# Designing a binder for a PAC domain-containing protein

The target is a PAC domain-containing protein from Bilateria.

Target sequence: MAGGRRGLVAPQNTFLENIVRRSNDTNFVLGNAQIVDWPIVYSNDGFCKLSGYHRAEVMQKSSTCSFMYGELTDKETGGKVQQTFENYEMNSFEILMYKKNRMPVWFFVKIAPIRNEQDKVVLFLCTFSDITAFKQPIEDDSVKGWRDTEF

Starting binder sequence: MSKEDKKELIKLAKELIEALKNGEDVSKHMDEMFDALSEMRKKIKKDDYELRIEMTHVQVVILFMMEEGGSKFIKKNLIEALEELIEMLEQ

The two are predicted to dock like this:
């Protein structure tokens, strides 16, 4: 065992350090797939900036990110996100969620199970993009289509 | 993204897959693939966010693979991610 392996028992610490160095333009969290509610075990700087939460604030919350749901979040889509985790599936969703400062943002989320050599799902990798620019403007009150059709 | 850009990215992805399957040293292949994805993400249409997130997914899995303790464990996941990317690019 040449080369000064740091005696890492779990890969998480070394793994996270390498991810941090090169993931500057990505936004993701890792969830523990083997623990109930799939708690976040890592959130990169991109996700923290995108969501407005510090890493310490999101650790151990569900990697479904249901803590970011709010009034305008579609409940049916949230239910499908839950099912994706429960069934250990890969899936993608457009979902409106809320930053810490309560700003609504459309996210495109890819959820992918990560398997070990025994084909067991050990992690969920959840990757996020802000797609608000490609969605219709977010209505902040009950104004009907008058604004859209005013002539 | 031009048709030529897609072909080059598919070629790099297929070369990395073969190197992974053959047990070759993939460090140079992974660096080339990672950098190529970074450049291609600048060239895809901004509203093609499905392709963008798939490219990001491959990049993150490459970073997993570069981690000392995870290289063997993650190889299968990287091959699957590359195959998904190729399928999207061939559409």
């Amino acid at each position: 065992m040449a080369g000064g392996r740091r005696g890492l028992v779990a890969p998480q610490n070394t793994f996270l350090e390498n991810i941090v160095r090169r993931s500057n333009d990505t936004n993701f969290v890792l969830g523990n797939a083997q623990i109930v509610d799939w708690p976040i075990v890592y959130s990169n700087d991109g996700f923290c900036k995108l969501s407005g939460y510090h890493r310490a604030e999101v650790m151990q919350k569900s990697s479904t990110c249901s803590f970011m749901y709010g009034e305008l979040t579609d409940k049916e889509t949230g239910g499908k996100v839950q099912q994706t985790f429960e069934n250990y599936e890969m899936n993608s969703f457009e979902i409106l969620m809320y930053k810490k400062n309560r700003m609504p943002v459309w996210f495109f989320v890819k959820i992918a199970p990560i398997r070990n050599e025994q084909d067991k799902v050990v992690l969920f990798l959840c990757t996020f993009s802000d797609i608000t620019a490609f969605k219709q403007p977010i209505e902040d009150d009950s104004v009907k289509g008058w604004r859209d059709t005013e002539f | 993204m031009s048709k030529e850009d897609k072909k080059e990215l598919i070629k790099l992805a297929k070369e990395l897959i073969e190197a992974l399957k053959n047990g070759e040293d993939v460090s140079k292949h992974m660096d080339e693939m990672f950098d190529a994805l970074s450049e291609m993400r600048k060239k895809i249409k901004k509203d093609d966010y499905e392709l963008r997130i798939e490219m990001t997914h491959v990049q993150v899995v490459i970073l997993f693979m570069m981690e000392e303790g995870g290289s063997k464990f993650i190889k299968k996941n990287l091959i699957e991610a590359l195959e998904e990317l190729i399928e999207m690019l061939e559409q």

Every structure and every binding outcome below is a structure prediction model's computation; none has been measured in an assay.

## Lys46 to methionine, Ile53 to tyrosine

Is the interaction with the target likely to be reinforced by methionine in place of Lys46 and tyrosine in place of Ile53? In the starting design, the first reference, loop residue Lys46 only grazes the target's Phe134. Ile53, on helix 3, packs against the target's Phe108, Lys110, Thr127 and Phe128.

Result: No, likely undermined, and by a wide margin. The reference stays. The model settles on no reliable pose, so there are no new contacts to read. Tyrosine is bulkier and more polar than isoleucine, which may not suit this spot, but either change could be to blame.

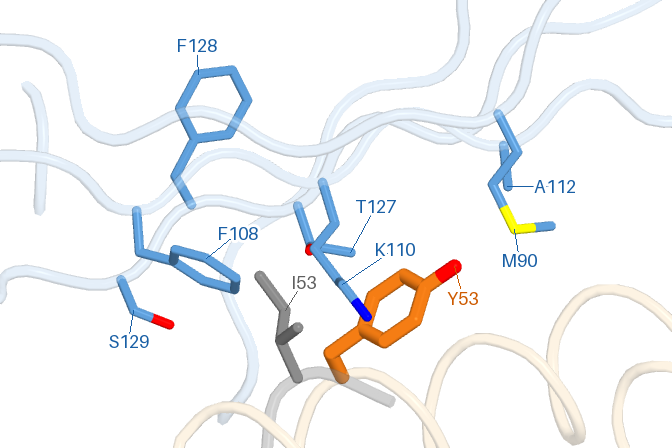
Tyrosine in place of Ile53, with the old side chain in gray, the new one in orange and target residues, including Phe108, Lys110, Thr127 and Phe128, in blue. In every panel, a dashed line is a polar contact in that particular model; the text goes by what most predictions agree on, which may be fewer bonds.

## Ser27 to arginine, Arg52 to histidine, Thr56 to glutamine

Choose one label for arginine in place of Ser27, histidine in place of Arg52 and glutamine in place of Thr56: beneficial, detrimental, or neutral. Ser27 (helix 2) and Arg52 (helix 3) have no steady contact with the target. Thr56, on helix 3, packs on the target's Thr26 and Thr127.

Result: Beneficial, by prediction. This mutant becomes the reference, with all three changes carried forward. Gln56 still packs on the target's Thr26, and its side chain now hydrogen-bonds to the backbone of Asn27. His52 lightly meets Ser129, while Arg27 stays free of the target. Glutamine's longer, polar side chain probably helps, though the three changes are not separated.

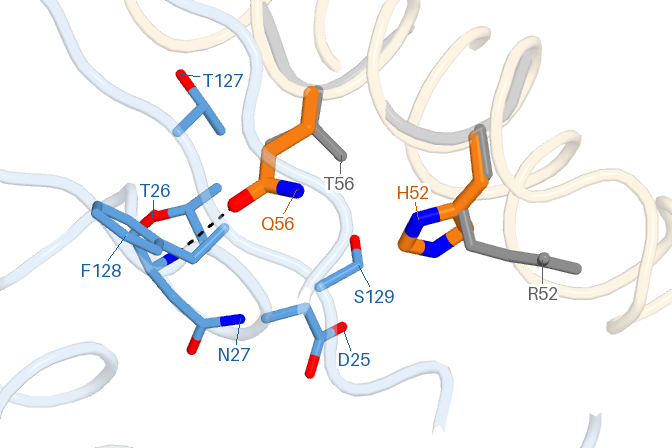
Glutamine in place of Thr56 and histidine in place of Arg52, near the target's Thr26, Asn27 and Ser129.

## Arg41 to phenylalanine, Glu54 to serine, Gln56 to tyrosine

Should phenylalanine in place of Arg41, serine in place of Glu54 and tyrosine in place of Gln56 go into the affinity-maturation round? On helix 2, Arg41 packs on the target's Asp25 and hydrogen-bonds to its backbone. On helix 3, Glu54 forms a salt bridge with the target's Lys110, and Gln56 holds Thr26 and the backbone of Asn27.

Result: No; the changes seem to undermine binding, and the predicted drop is large. The reference stays. No dependable pose emerges. Two charges that face opposite charges on the target are removed together, a likely cost.

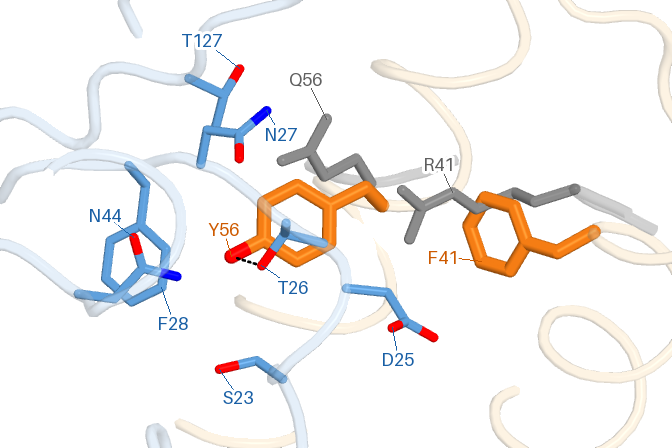
Tyrosine in place of Gln56 and phenylalanine in place of Arg41, near the target's Asp25, Thr26 and Asn27.

## Arg41 to tyrosine, Met66 to threonine, Phe73 to valine

Do tyrosine in place of Arg41, threonine in place of Met66 and valine in place of Phe73 make this binder a weaker binder of the target? Arg41 has the Asp25 contacts just described. Met66, on helix 3, packs on the target's Arg22, and Phe73, on helix 4, on Asn116 and Glu117.

Result: Yes, much weaker, the model predicts. The reference stays. Tyr41 still packs on the target's Asp25 but loses the hydrogen bond, Thr66 touches nothing steadily, and Val73 keeps its neighbors and adds Arg115. Losing the positive charge beside Asp25 is a plausible part of the cost.

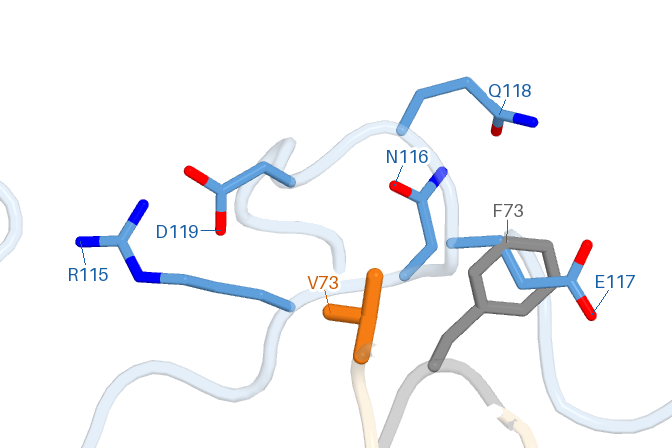
Valine in place of Phe73, with the old binder laid onto the new pose, near the target's Arg115, Asn116 and Glu117.

## Gln56 to serine, Lys72 to asparagine

Is the interaction with the target likely to be reinforced by serine in place of Gln56 and asparagine in place of Lys72? Gln56 packs on the target's Thr26 and hydrogen-bonds to the backbone of Asn27. Lys72, on helix 4, just brushes Glu117.

Result: No, likely left as is. The reference stays. Ser56 makes only light contact with the target's Thr26 and Thr127, while Asn72 packs more firmly on Glu117. The contacts do not show why losing glutamine's hydrogen bond costs so little here.

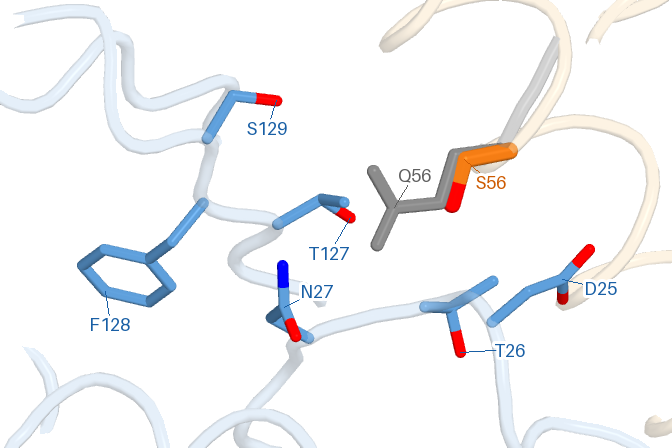
Serine in place of Gln56, near the target's Thr26, Asn27 and Thr127.

## Lys46 to leucine, Glu67 to arginine, Asn77 to tyrosine

Choose one label for leucine in place of Lys46, arginine in place of Glu67 and tyrosine in place of Asn77: beneficial, detrimental, or neutral. Lys46 packs on the target's Phe134 and Glu67, on helix 3, on Phe15. Asn77, on helix 4, packs on Ile114 and hydrogen-bonds to the backbone of Arg115.

Result: Detrimental, by prediction. The reference stays. Leu46 keeps the target's Phe134, Arg67 leaves Phe15 for a faint touch on Tyr42, and Tyr77 keeps Ile114 but loses the hydrogen bond. Tyrosine's polar hydroxyl may fit poorly in this largely nonpolar area.

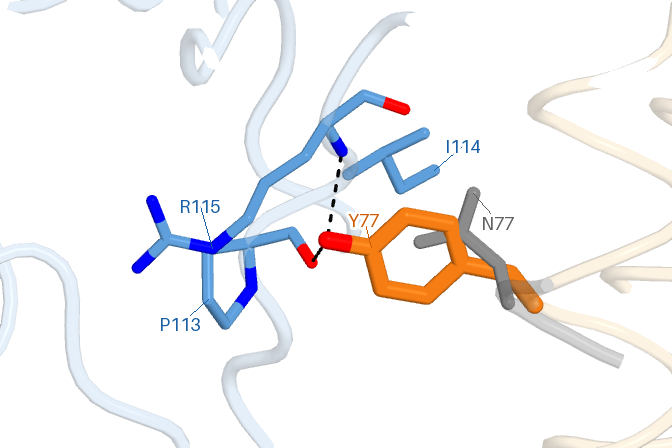
Tyrosine in place of Asn77, near the target's Pro113, Ile114 and Arg115.

## Tyr49 to glutamate, Glu50 to glutamine, Leu63 to tyrosine

Should glutamate in place of Tyr49, glutamine in place of Glu50 and tyrosine in place of Leu63 go into the affinity-maturation round? All three sit on helix 3. Tyr49 hydrogen-bonds to the target's Glu94 and packs on it and on Phe108, Ile131 and Phe134. Glu50 packs on Phe108, and Leu63 on Ile19, Arg22 and Ser23.

Result: No; they seem to undermine binding severely in the model. The reference stays. The predicted complex is too uncertain to give contacts. Glutamate at 49 would swap an aromatic ring for a negative charge near the target's own Glu94, probably an unfavorable trade.

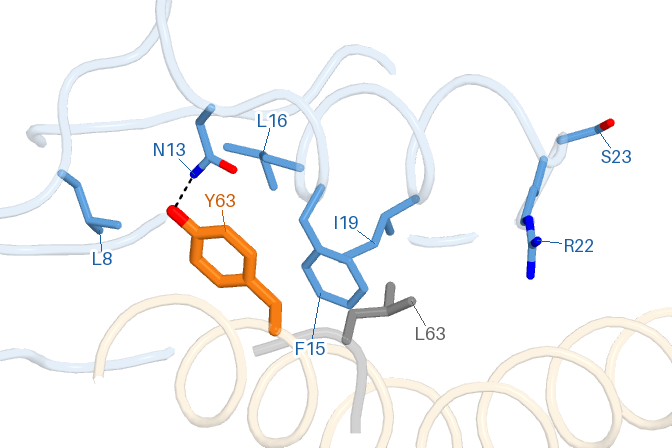
Tyrosine in place of Leu63, near the target's Ile19, Arg22 and Ser23.

## Ile53 to leucine, Glu54 to aspartate, Phe73 to tyrosine

Do leucine in place of Ile53, aspartate in place of Glu54 and tyrosine in place of Phe73 make this binder a weaker binder of the target? Ile53 packs on the target's Phe108, Val109, Lys110, Thr127 and Phe128. Glu54 has its salt bridge with Lys110, and Phe73 packs on Asn116 and Glu117.

Result: Yes, weaker, by prediction. The reference stays. Leu53 keeps every listed neighbor and Asp54 keeps the salt bridge; Tyr73 loses the target's Glu117. Elsewhere, the binder's Phe64 leaves Phe15. These modest shifts do not clearly explain the drop.

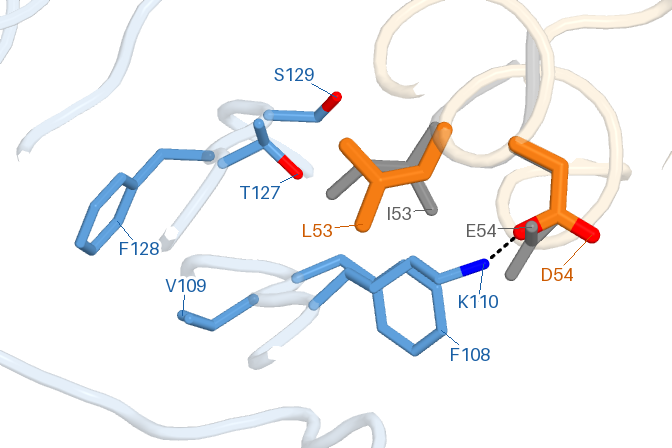
Leucine in place of Ile53 and aspartate in place of Glu54, near the target's Phe108, Lys110 and Thr127.

## Arg41 to lysine, Val60 to alanine, Asn77 to phenylalanine

Is the interaction with the target likely to be reinforced by lysine in place of Arg41, alanine in place of Val60 and phenylalanine in place of Asn77? Arg41 packs on the target's Asp25 and bonds to its backbone. Val60, on helix 3, packs on Thr26, Phe28 and Leu125. Asn77 has Ile114 and the backbone of Arg115.

Result: Yes, likely reinforced. This mutant becomes the reference, carrying all three changes. The pose shifts. Lys41 keeps its hydrogen bond, Ala60 keeps the target's Phe28 and Leu125, and Phe77 packs on Ala112, Ile114 and Leu125. The binder's Ser38 also gains a hydrogen bond to Asp25. Phenylalanine's nonpolar ring probably suits its new neighbors, but credit is shared.

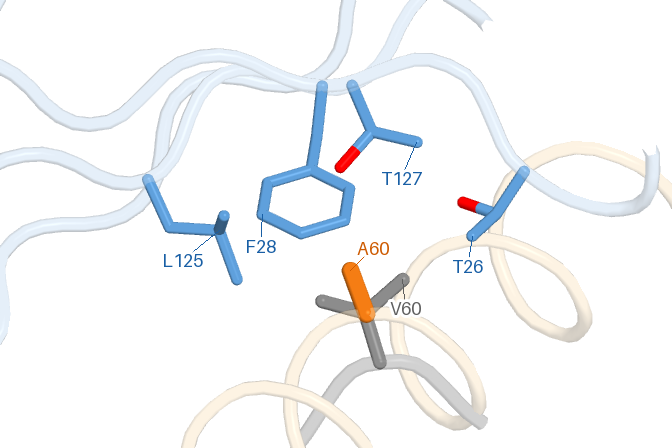
Alanine in place of Val60, near the target's Thr26, Phe28 and Leu125.

## Lys46 to methionine, Gln59 to arginine, Phe73 to glutamate

Choose one label for methionine in place of Lys46, arginine in place of Gln59 and glutamate in place of Phe73: beneficial, detrimental, or neutral. Lys46 packs on the target's Phe134, Gln59 (helix 3) on Thr26, and Phe73 on Ile114 and Asn116.

Result: Detrimental, with a large predicted loss. The reference stays. Met46 keeps Phe134 and Arg59 gains a salt bridge with the target's Asp25, but Glu73 gives up Ile114 for Arg115. The pose shifts, and Ser38 loses Asp25. Putting a charge where a nonpolar ring met Ile114 may contribute.

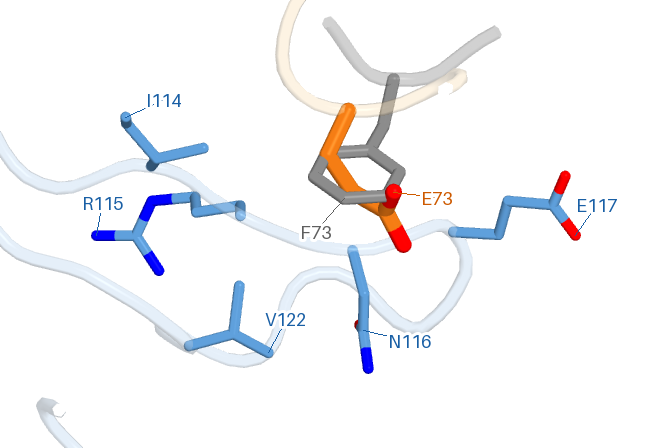
Glutamate in place of Phe73, near the target's Ile114, Arg115 and Asn116.

## Tyr49 to phenylalanine, Gln56 to threonine, Val61 to methionine

Should phenylalanine in place of Tyr49, threonine in place of Gln56 and methionine in place of Val61 go into the affinity-maturation round? Tyr49 has its hydrogen bond to the target's Glu94 and four packing partners. Gln56 now hydrogen-bonds to Thr26, Ser129 and the backbones of Asn27 and Phe128. Val61, also on helix 3, scarcely reaches Leu125.

Result: No; they seem to undermine binding badly, by prediction. The reference stays. Phe49 keeps the packing without the hydrogen bond, Thr56 only packs on the target's Thr26 and Thr127, and Met61 packs on Leu125. The lost polar contacts are a likely factor.

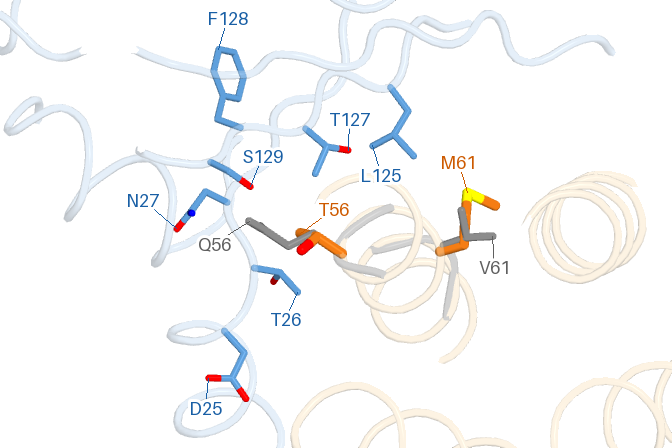
Threonine in place of Gln56 and methionine in place of Val61, near the target's Thr26, Leu125 and Thr127.

## Tyr49 to tryptophan, Gln59 to lysine, Lys72 to tyrosine

Do tryptophan in place of Tyr49, lysine in place of Gln59 and tyrosine in place of Lys72 make this binder a weaker binder of the target? Tyr49 has the contacts described above, Gln59 packs on the target's Thr26, and Lys72 on Glu117.

Result: Yes, far weaker in the model. The reference stays. Trp49 loses the target's Ile131 and the bond to Glu94. Lys59 gains a salt bridge with Asp25, while Tyr72 finds no steady partner. Tryptophan's extra bulk may be hard to fit at 49.

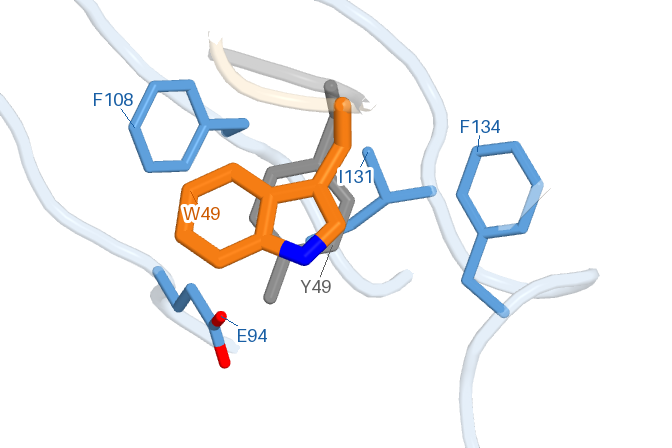
Tryptophan in place of Tyr49, near the target's Glu94, Phe108, Ile131 and Phe134.

## Glu67 to arginine, Phe77 to histidine

Is the interaction with the target likely to be reinforced by arginine in place of Glu67 and histidine in place of Phe77? Glu67 now only skims the target's Tyr42. Phe77 packs on Ala112, Ile114 and Leu125.

Result: No, likely undermined. The reference stays. Arg67 packs on the target's Tyr42. His77 regains a hydrogen bond to the backbone of Arg115 but keeps only Ile114 as a packing partner. Histidine is more polar than phenylalanine, so it probably suits these nonpolar neighbors less well.

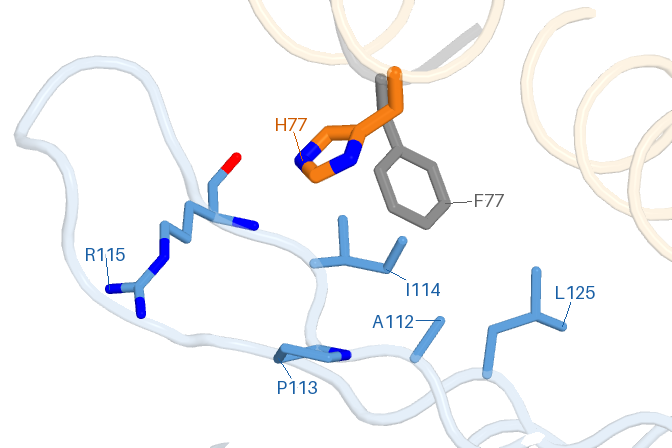
Histidine in place of Phe77, near the target's Ala112, Ile114, Arg115 and Leu125.

## Asp35 to alanine, Ala60 to leucine, Glu67 to valine

Choose one label for alanine in place of Asp35, leucine in place of Ala60 and valine in place of Glu67: beneficial, detrimental, or neutral. Asp35, on helix 2, forms a salt bridge with the target's Arg22. Ala60 packs on Phe28 and Leu125, and Glu67 skims Tyr42.

Result: Detrimental, by prediction. The reference stays. Ala35 touches nothing steadily, Leu60 adds the target's Thr26, and Val67 packs on Phe15 and Asn18. Ser38 loses its hydrogen bond to Asp25. Alanine cannot replace aspartate's charge opposite Arg22, which likely hurts.

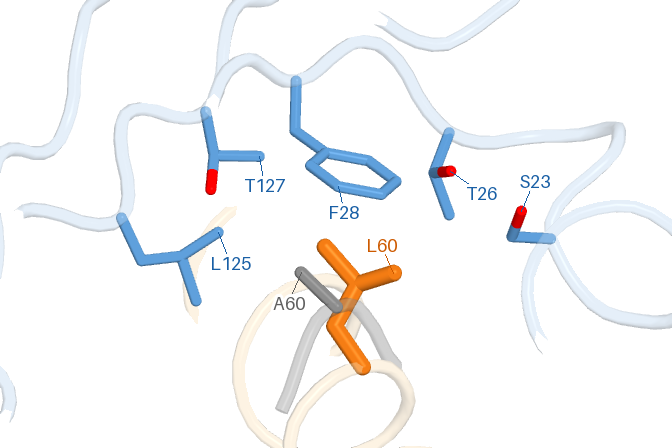
Leucine in place of Ala60, near the target's Thr26, Phe28 and Leu125.

## Gln56 to serine, Ala60 to valine, Phe77 to asparagine

Should serine in place of Gln56, valine in place of Ala60 and asparagine in place of Phe77 go into the affinity-maturation round? Gln56 has its network of hydrogen bonds around the target's Thr26 to Ser129, Ala60 packs on Phe28 and Leu125, and Phe77 on Ala112, Ile114 and Leu125.

Result: No; they seem to undermine binding, the model suggests. The reference stays. Ser56 retains only packing on the target's Thr26, Val60 keeps both partners, and Asn77 trades Ala112 and Leu125 for the backbone of Arg115. The pose shifts too. Less nonpolar contact at 77 is one likely cause.

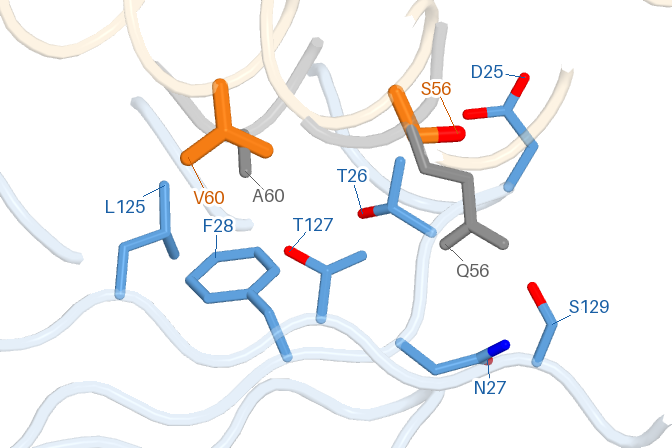
Serine in place of Gln56 and valine in place of Ala60, near the target's Thr26, Asn27, Phe28 and Leu125.

## Glu54 to glutamine, His57 to threonine

Do glutamine in place of Glu54 and threonine in place of His57 make this binder a weaker binder of the target? Glu54 forms a salt bridge with the target's Lys110. His57, on helix 3, packs on Lys110 and Leu125.

Result: No, a stronger one, by prediction. This mutant becomes the reference, with both changes carried forward. Gln54 hydrogen-bonds to the target's Lys110, and Thr57 to Thr127. The binder's Phe73 gains Val122, though Tyr49 loses its hydrogen bond to Glu94. Small, polar threonine probably suits Thr127, but the two changes are not separated.

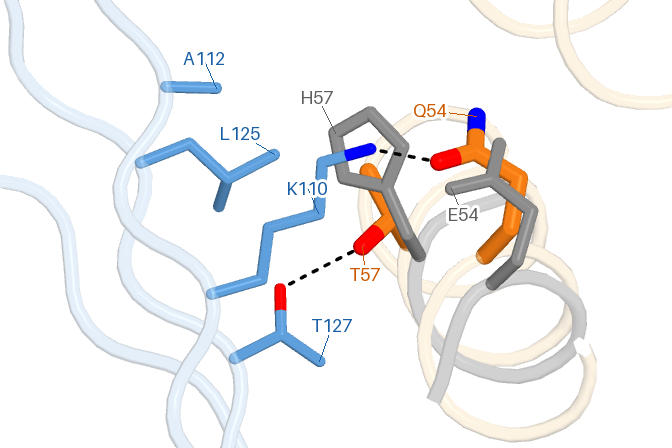
Threonine in place of His57 and glutamine in place of Glu54, near the target's Lys110, Leu125 and Thr127.

## Tyr49 to histidine, Met66 to alanine

Is the interaction with the target likely to be reinforced by histidine in place of Tyr49 and alanine in place of Met66? Tyr49 packs on the target's Glu94, Phe108, Ile131 and Phe134. Met66 barely meets Arg22.

Result: No, likely left as is. The reference stays. His49 keeps every partner but the target's Glu94, and Ala66 packs on Phe15, while Leu63 loses Arg22. Histidine is also aromatic, which may be why it is tolerated.

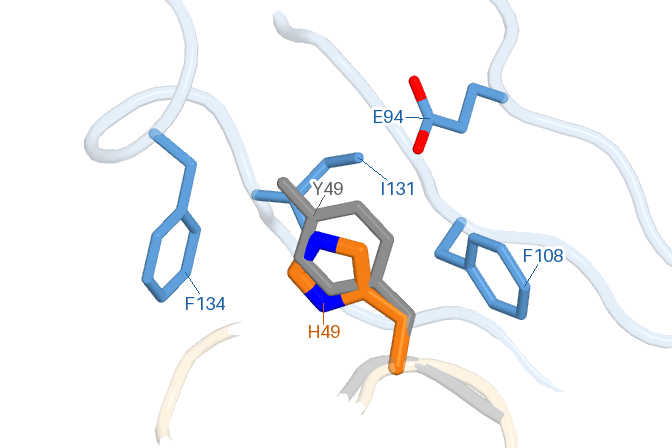
Histidine in place of Tyr49, near the target's Glu94, Phe108, Ile131 and Phe134.

## The final design

The overall best is the mutant with Gln54 and Thr57, which also carries Arg27, Lys41, His52, Gln56, Ala60 and Phe77. It is predicted to bind far better than the starting design.

Final binder sequence: MSKEDKKELIKLAKELIEALKNGEDVRKHMDEMFDALSEMKKKIKKDDYELHIQMQTVQAVILFMMEEGGSKFIKKFLIEALEELIEMLEQ

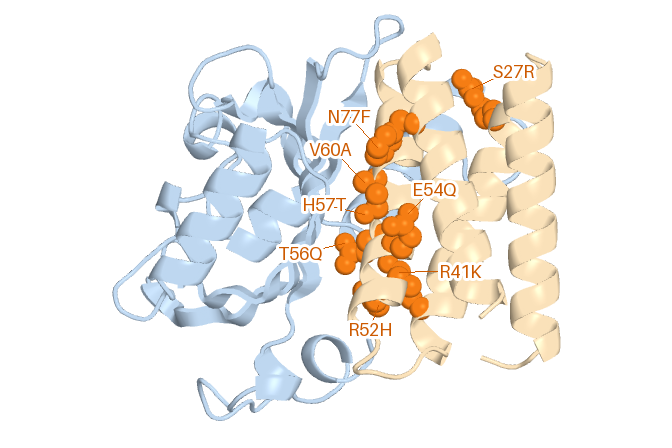
The whole final complex, with the target in pale blue, the binder in pale orange and the side chains that differ from the start as orange spheres.

## What this target wants from a binder

Every mutant combined changes, so these lessons are what the predictions favor, not isolated effects.

Helix 3 carries the center of the interface. The predictions favor keeping Ile53 against the target's Phe108 and Phe128, since tyrosine and leucine both came with losses. At 49 they favor tyrosine, with histidine tolerated; mutants with glutamate, phenylalanine or tryptophan fell far behind. At 56, glutamine offers the richest hydrogen bonding. Serine was neutral once but part of a losing set later, and tyrosine and threonine came with large losses. Polar Gln54 and Thr57 did well together, and a small alanine at 60 was in a winning set, whereas leucine and valine there were in losing ones.

Helix 2 supplies charge. Asp31 and Asp35 face the target's Arg22, and a basic residue at 41 suits Asp25; aromatic replacements there came with large losses. More positive charge is not automatically better: arginine and lysine at 59 each reached Asp25, yet both mutants did far worse.

On helix 4, the predictions favor phenylalanine at 77 against Ala112, Ile114 and Leu125, over tyrosine, histidine or asparagine. Phenylalanine at 73 also looks worth keeping, as valine, tyrosine and glutamate all appeared in losing mutants. The same caution applies to Lys46 in the loop and Glu67 on helix 3, where no replacement tried was part of a gain.